# Shaping a minibinder against a Lactococcus MerR family regulator

The binder covered a mostly helical surface of a MerR family transcriptional regulator from Lactococcus, where arginines and small serines border a patch of aromatic and aliphatic side chains. All structures and outcomes described here were computed, so even plausible effects on binding remain unmeasured predictions.

Target sequence: MKELKMPTIQEVSRKFKVSSSSIRFYERKGFLSIPRDKNGNRIFDEESLTRLELVLHYRTAGVSLEDIHEIFKNYMNHQVSVQLLKKTAQDLDNKIAELEKTRVFLADKIIFHEQLAQKEKG

Starting binder, 93 residues: MEFKDLSPKEKEEAIDKISDIAVDLGPGLDPKEAKKVIKKIEKVIKRFGRKIQLEIAAKSLKELLEDKLIVKEEPENAKEFEKLLKEVEKLLN

A model of the two together, with the target as the first chain:
């Protein structure tokens, strides 16, 4: 039987590892424009899935919803997109530096307690 | 006809409609607005009984509030979804 079966929102949710409610929220806020059939059911065509994946990638990279709006709104103005993405990249670099400091602190604490534990044995 | 008697497809369609209403609510909810939303949910799918409809709505709101990125970046919407969730949970007692 040849059936064109569009994925349900639950199947999309599992594929992209995002809740169905978040997908609905992104659609409500205008980040996604998912076609509907005559019965009101979502048609997750390839364009819709590509757009969802893009939104999720920006979110994972730390791009704010406001900045995603500006990027989509200014689709033809690539300088706006570069500006916003460079800002996000700098913010990400700053976070990485802070996490490195935290990692060093933890490593020092592990060594300290390991040394004390060895002295207690002997 | 009860929810459990529906086919898998019918169940998904019903869940989708209730979840859309729960998420589609705009900013500015106060206690009166939350009650209006709950009444909308109850009207769309009366045949499932109040408890099942509210459980579906609560699940959808909880899932949305678990998205840390949305909650951080849309704090006003998150506050409104939290208010609605609290009202739904009161009715489930």
């Amino acid at each position: 039987m040849k059936e064109l079966k569009m994925p349900t929102i639950q199947e999309v949710s599992r594929k992209f590892k995002v809740s169905s409610s978040s997908i609905r929220f992104y659609e409500r806020k205008g980040f996604l424009s998912i076609p509907r059939d005559k019965n009101g059911n979502r048609i997750f065509d390839e364009e819709s899935l590509t757009r969802l994946e893009l939104v999720l990638h920006y979110r994972t990279a730390g791009v704010s919803l406001e900045d995603i709006h500006e990027i989509f709104k200014n689709y033809m103005n690539h300088q706006v997109s570069v500006q916003l993405l460079k800002k996000t990249a700098q913010d990400l670099d700053n976070k990485i530096a802070e996490l490195e400091k935290t990692r060093v602190f933890l490593a020092d604490k592990i060594i300290f307690h390991e040394q004390l534990a060895q002295k207690e044995k002997g | 006809m009860e929810f459990k008697d529906l086919s898998p497809k019918e169940k998904e369609e019903a869940i989708d409609k209730i979840s859309d209403i729960a998420v589609d609510l705009g900013p500015g909810l106060d206690p009166k607005e939350a009650k209006k939303v709950i009444k909308k949910i109850e009207k769309v799918i009366k045949r499932f009984g109040r408890k099942i409809q509210l459980e579906i709505a609560a699940k959808s709101l909880k899932e949305l509030l678990e998205d840390k990125l949305i909650v951080k970046e849309e704090p006003e919407n998150a506050k409104e979804f939290e208010k609605l969730l609290k009202e739904v949970e009161k009715l489930l007692n």

In the starting model, binder D16, D20 and D24 on helix 1 paired with target arginines R24, R42 and R28. Binder S60, E63 and D67 hydrogen-bonded to target S21 and S22, while L64, I70 and F81 gathered around the target's F25. Each variant was built from, and compared with, the best design so far.

## L69Y

L69Y was predicted to be highly beneficial and was carried forward. The helix 4 leucine had rested against target R59 and bonded to it through the backbone. Tyrosine lost that bond but touched both R59 and L65 and hydrogen-bonded to the backbone of target V63 and L65; binder E73 also gained a bond to the L65 backbone. A ring tipped with a hydroxyl probably suits this mix of nonpolar surface and exposed backbone.

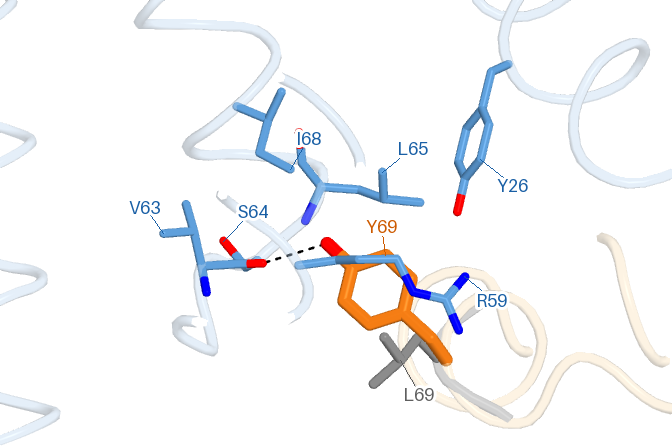
L69Y, with the old side chain gray, the new one orange, and target residues including R59, V63 and L65 blue. The close-ups each come from a single predicted structure, whose polar contacts are dashed; the discussion ignores those that don't recur across predictions.

## E12H + D20N

E12H + D20N was far inferior by the score and could not be placed reliably on the target. On helix 1, E12 had only grazed target T8 and Q10, whereas D20 had formed salt bridges with R24, R36 and R42. Removing a charge among arginines is the likelier cause, although neither substitution was tested alone.

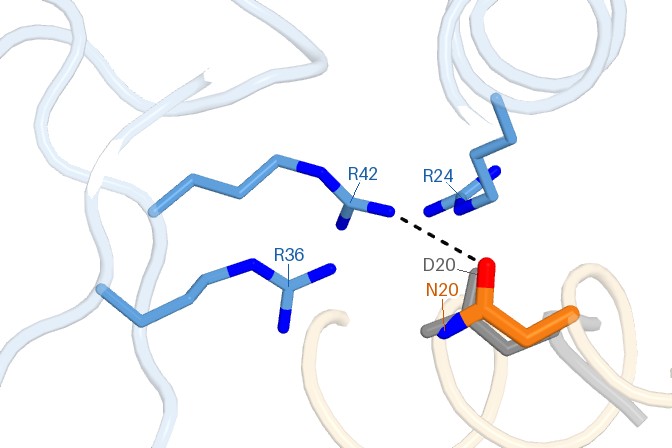
D20N beside target R24, R36 and R42.

## E73N

On helix 4, E73N was predicted to be severely damaging. The shorter asparagine kept the contact with target L65 and the bond to its backbone but no longer touched S64. So small a change does not readily explain so large a penalty.

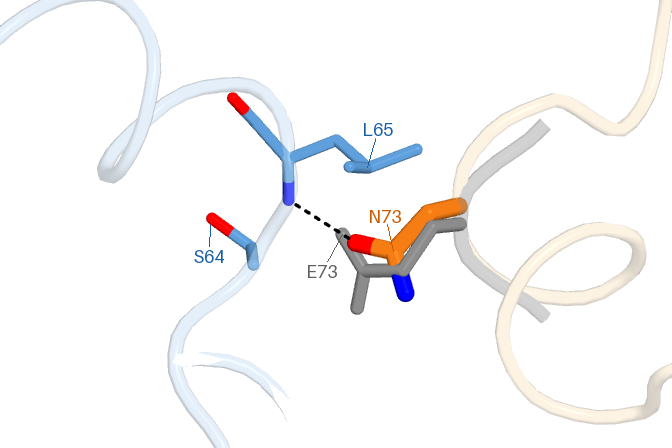
E73N beside target S64 and L65.

## D16F + D24H

A strongly deleterious effect was predicted for D16F + D24H, whose placement was uncertain. Binder D16 had paired with target R24 and R42, and D24 with R28. Neither replacement is negatively charged, so helix 1 presumably lost much of its attraction to these arginines.

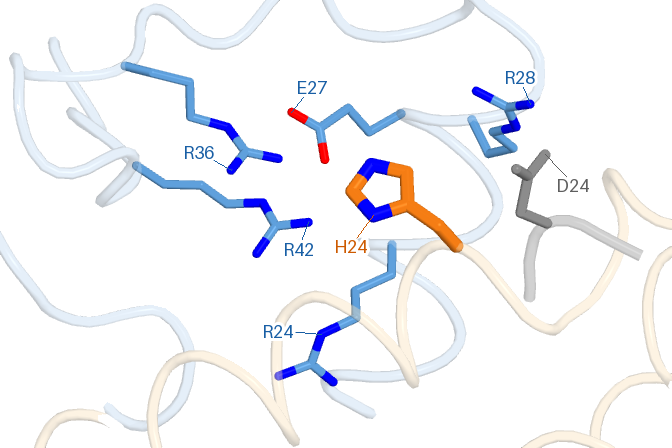
D24H, laid onto the earlier design's pose, near target R24, E27 and R28.

## Y69W + E73L

Y69W + E73L proved far inferior by the score, with no trustworthy model of the complex. Both original helix 4 residues had hydrogen-bonded to the target backbone around L65. Tryptophan is bulkier and lacks tyrosine's hydroxyl, and a leucine side chain cannot hydrogen-bond; either change could have contributed.

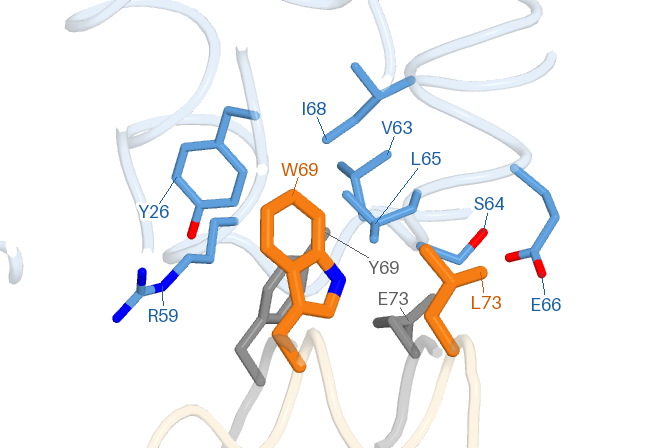
Y69W + E73L near target R59, V63, S64 and L65.

## I15E + S19D

I15E + S19D was predicted to be deleterious. These helix 1 positions had touched target R24, I15 only faintly. Both new acids formed salt bridges with it, and D19 hydrogen-bonded to target S21, but binder D20 lost its bridges to R24 and R36. The added charges may simply have competed with an existing partner.

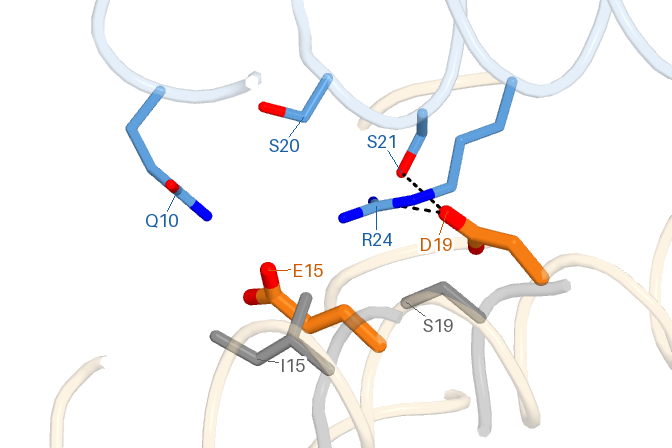
I15E + S19D near target Q10, S21 and R24.

## S19D + I70L

The prediction for S19D + I70L was severely damaging, and no dependable binding mode emerged. Binder S19 had lain against target R24, and I70 on helix 4 against S22, F25 and Y26. Leucine branches differently and may fit that patch poorly, but the accompanying aspartate prevents assigning blame.

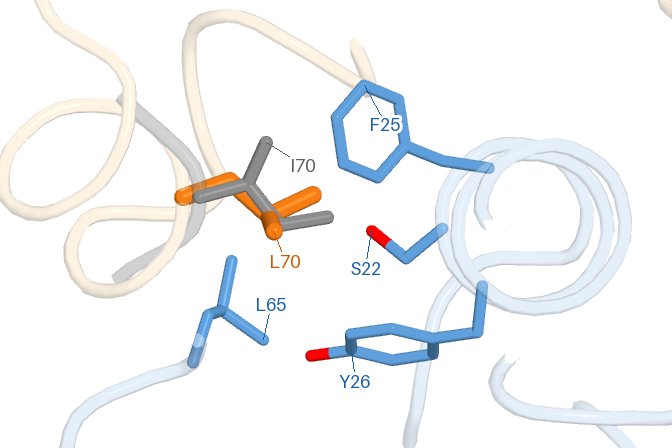
I70L beside target S22, F25, Y26 and L65.

## E63H

E63H was far inferior by the score, leaving the binder's position unresolved. The helix 3 glutamate had hydrogen-bonded to target S21. A shorter, stiffer, mostly neutral histidine probably could not reproduce that interaction.

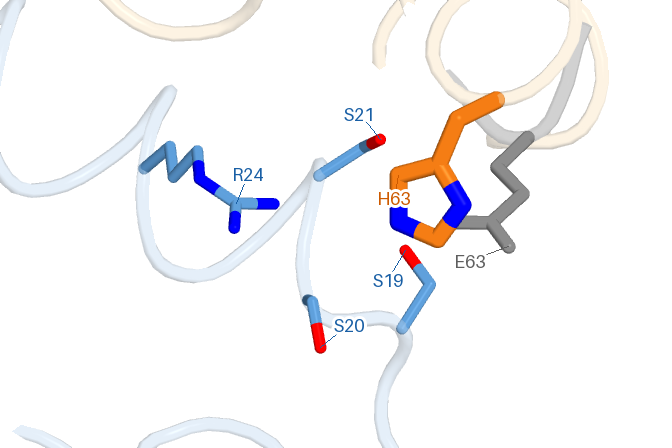
E63H near target S19, S20, S21 and R24.

## V23I + P27L

V23I + P27L was predicted to be advantageous, and both substitutions were kept. On helix 1, isoleucine retained valine's contact with target R24 but not with F25. Leucine reached target F25 and R28, where proline had made no steady contact, and binder E63 gained a bond to the S21 backbone. Added nonpolar coverage is a reasonable explanation, though the credit belongs to the pair.

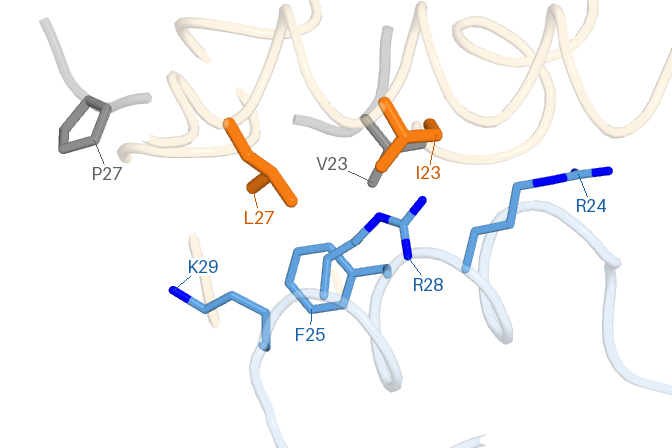
V23I + P27L beside target R24, F25, R28 and K29.

## S19Y + S60Q

S19Y + S60Q was predicted to be highly deleterious. Tyrosine still touched target R24, and glutamine on helix 3 replaced a backbone-mediated bond to S21 with a side-chain one. However, binder I23 shifted from R24 to R28, and E63 lost its bond to the S21 backbone, suggesting that the larger residues disturbed a close fit.

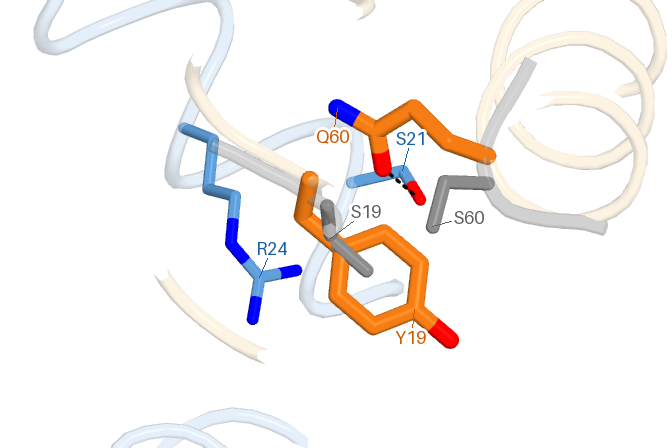
S19Y + S60Q beside target S21 and R24.

## E73N on the updated design

This time E73N was predicted to be neutral, and it was not adopted. Asparagine preserved the contacts with target S64 and L65, including the bond to the L65 backbone. The contrast with its earlier result may reflect the changes at binder positions 23 and 27, or variability in the prediction.

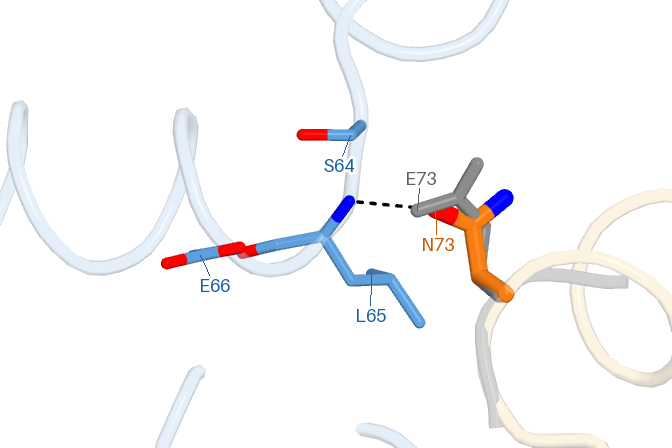
E73N near target S64, L65 and E66.

## E73T

E73T was predicted to be tolerated, without displacing the best design so far. Threonine touched target S64 and L65 but lost the hydrogen bond, while binder N77 gained contact with F25. Neither that bond nor the charge appeared essential in this design.

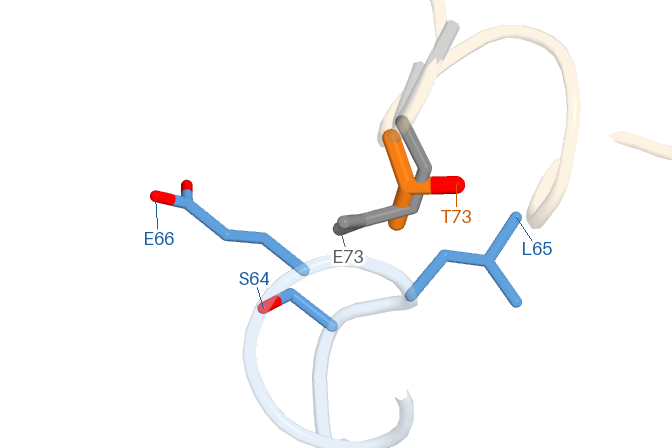
E73T near target S64, L65 and E66.

## I41L

I41L was superior by the score and was retained. Neither residue at this helix 2 position steadily touched the target. Elsewhere, binder D16 gained a backbone hydrogen bond to target R24 and D20 settled against it, while E12 and E13 lost contacts with target Q10 and N41. The effect was presumably indirect, perhaps a repositioning of helix 1.

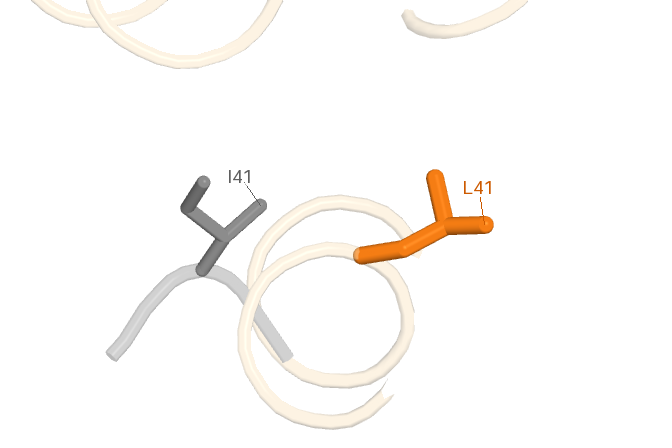
I41L, with the old binder laid onto the new pose and no target residue close enough to be drawn.

## E73Y

A damaging effect was predicted for E73Y. Tyrosine still touched target S64 and L65, but its hydrogen bond went to the backbone of G62 instead of L65. The newly gained contacts of binder D16 and D20 with R24 disappeared, so the bulky ring may have shifted the binder.

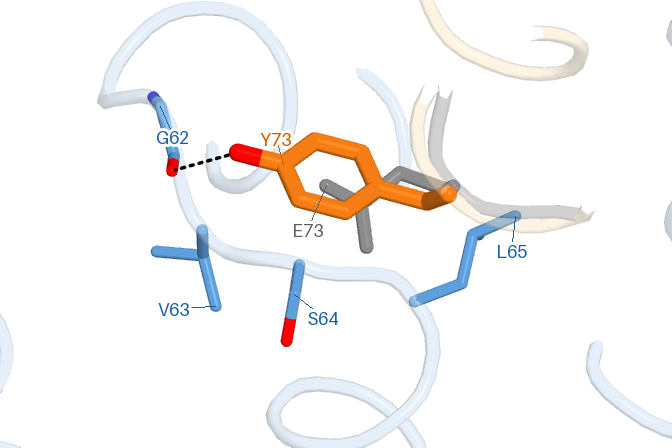
E73Y beside target G62, V63, S64 and L65.

## L27E

L27E was far inferior by the score. Glutamate formed a salt bridge with target K29 but gave up leucine's contacts with F25 and R28, and the recently gained R24 contacts were again lost. An exposed charge pair seemed a poor exchange for covering an aromatic ring.

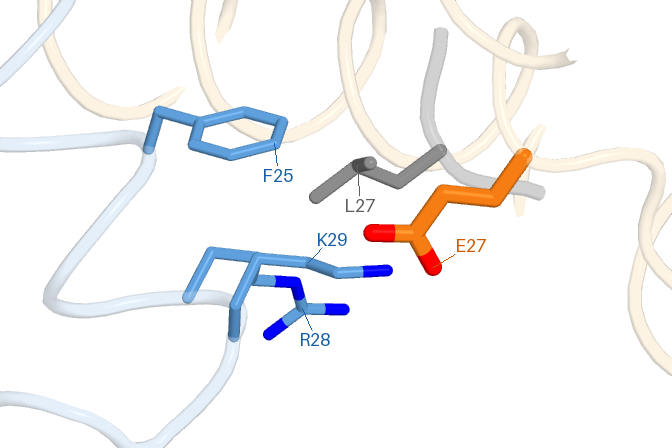
L27E near target F25, R28 and K29.

## L27I + N77E

Together, L27I + N77E were predicted to be deleterious. Isoleucine kept contact with target F25 and R28 and added K29. On helix 5, glutamate traded asparagine's F25 contact and K29 hydrogen bond for a K29 salt bridge, while binder E74 lost its own bridge to that lysine. The recent R24 contacts also vanished. Competition between acids is plausible, but isoleucine may have contributed.

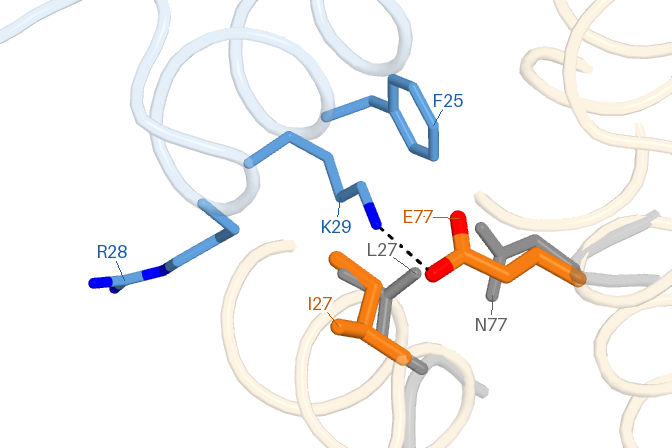
L27I + N77E near target F25, R28 and K29.

## S19Q

S19Q was predicted to be strongly damaging. Glutamine added a hydrogen bond to target R24, yet binder E63 lost its contacts with target S19 and the S21 backbone. Every variant that enlarged binder position 19 fared worse, suggesting limited room there, though only this one isolated the position.

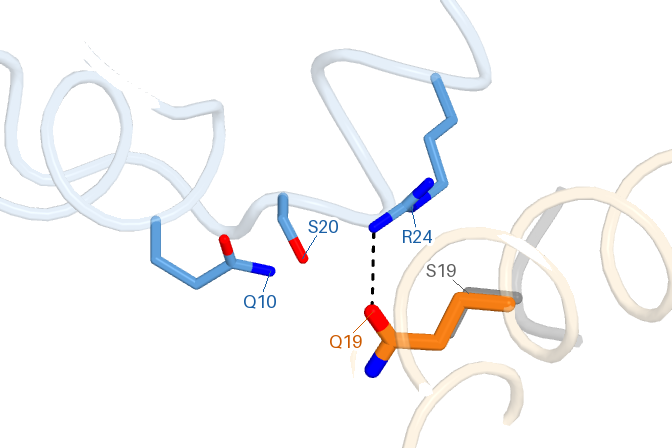
S19Q near target Q10, S20 and R24.

## The resulting design

The best design overall combined V23I + P27L + I41L + L69Y. It was far superior to the start by the score, with a confidently predicted interface.

Final sequence: MEFKDLSPKEKEEAIDKISDIAIDLGLGLDPKEAKKVIKKLEKVIKRFGRKIQLEIAAKSLKELLEDKYIVKEEPENAKEFEKLLKEVEKLLN

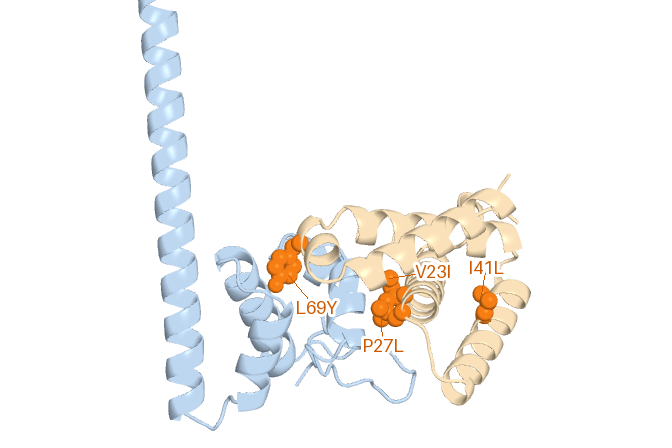
The final complex, with the target pale blue, the binder pale orange and side chains that differ from the start as orange spheres.

## What the target wants

The predictions favored acids at binder positions 16, 20 and 24 facing target R24, R42 and R28, although these were only tested in paired substitutions. They also favored a small serine at 19 and glutamate at 63, next to target S21. Around target F25, the preferred design used nonpolar L27, L64, I70 and F81, flanked by E74 and N77 engaging K29. Tyrosine at 69 gave the largest predicted gain, combining contact with target R59 and L65 with hydrogen bonds to the target backbone. Position 73 accepted modest polar side chains in the later design, and leucine was favored at 41, away from the interface.

The predictions argued against removing the helix 1 aspartates, adding acids where a basic target residue already had a partner, charging position 27, and adding bulk at 19 or 73. A new salt bridge or hydrogen bond was no advantage in the models when it came at the cost of established contacts.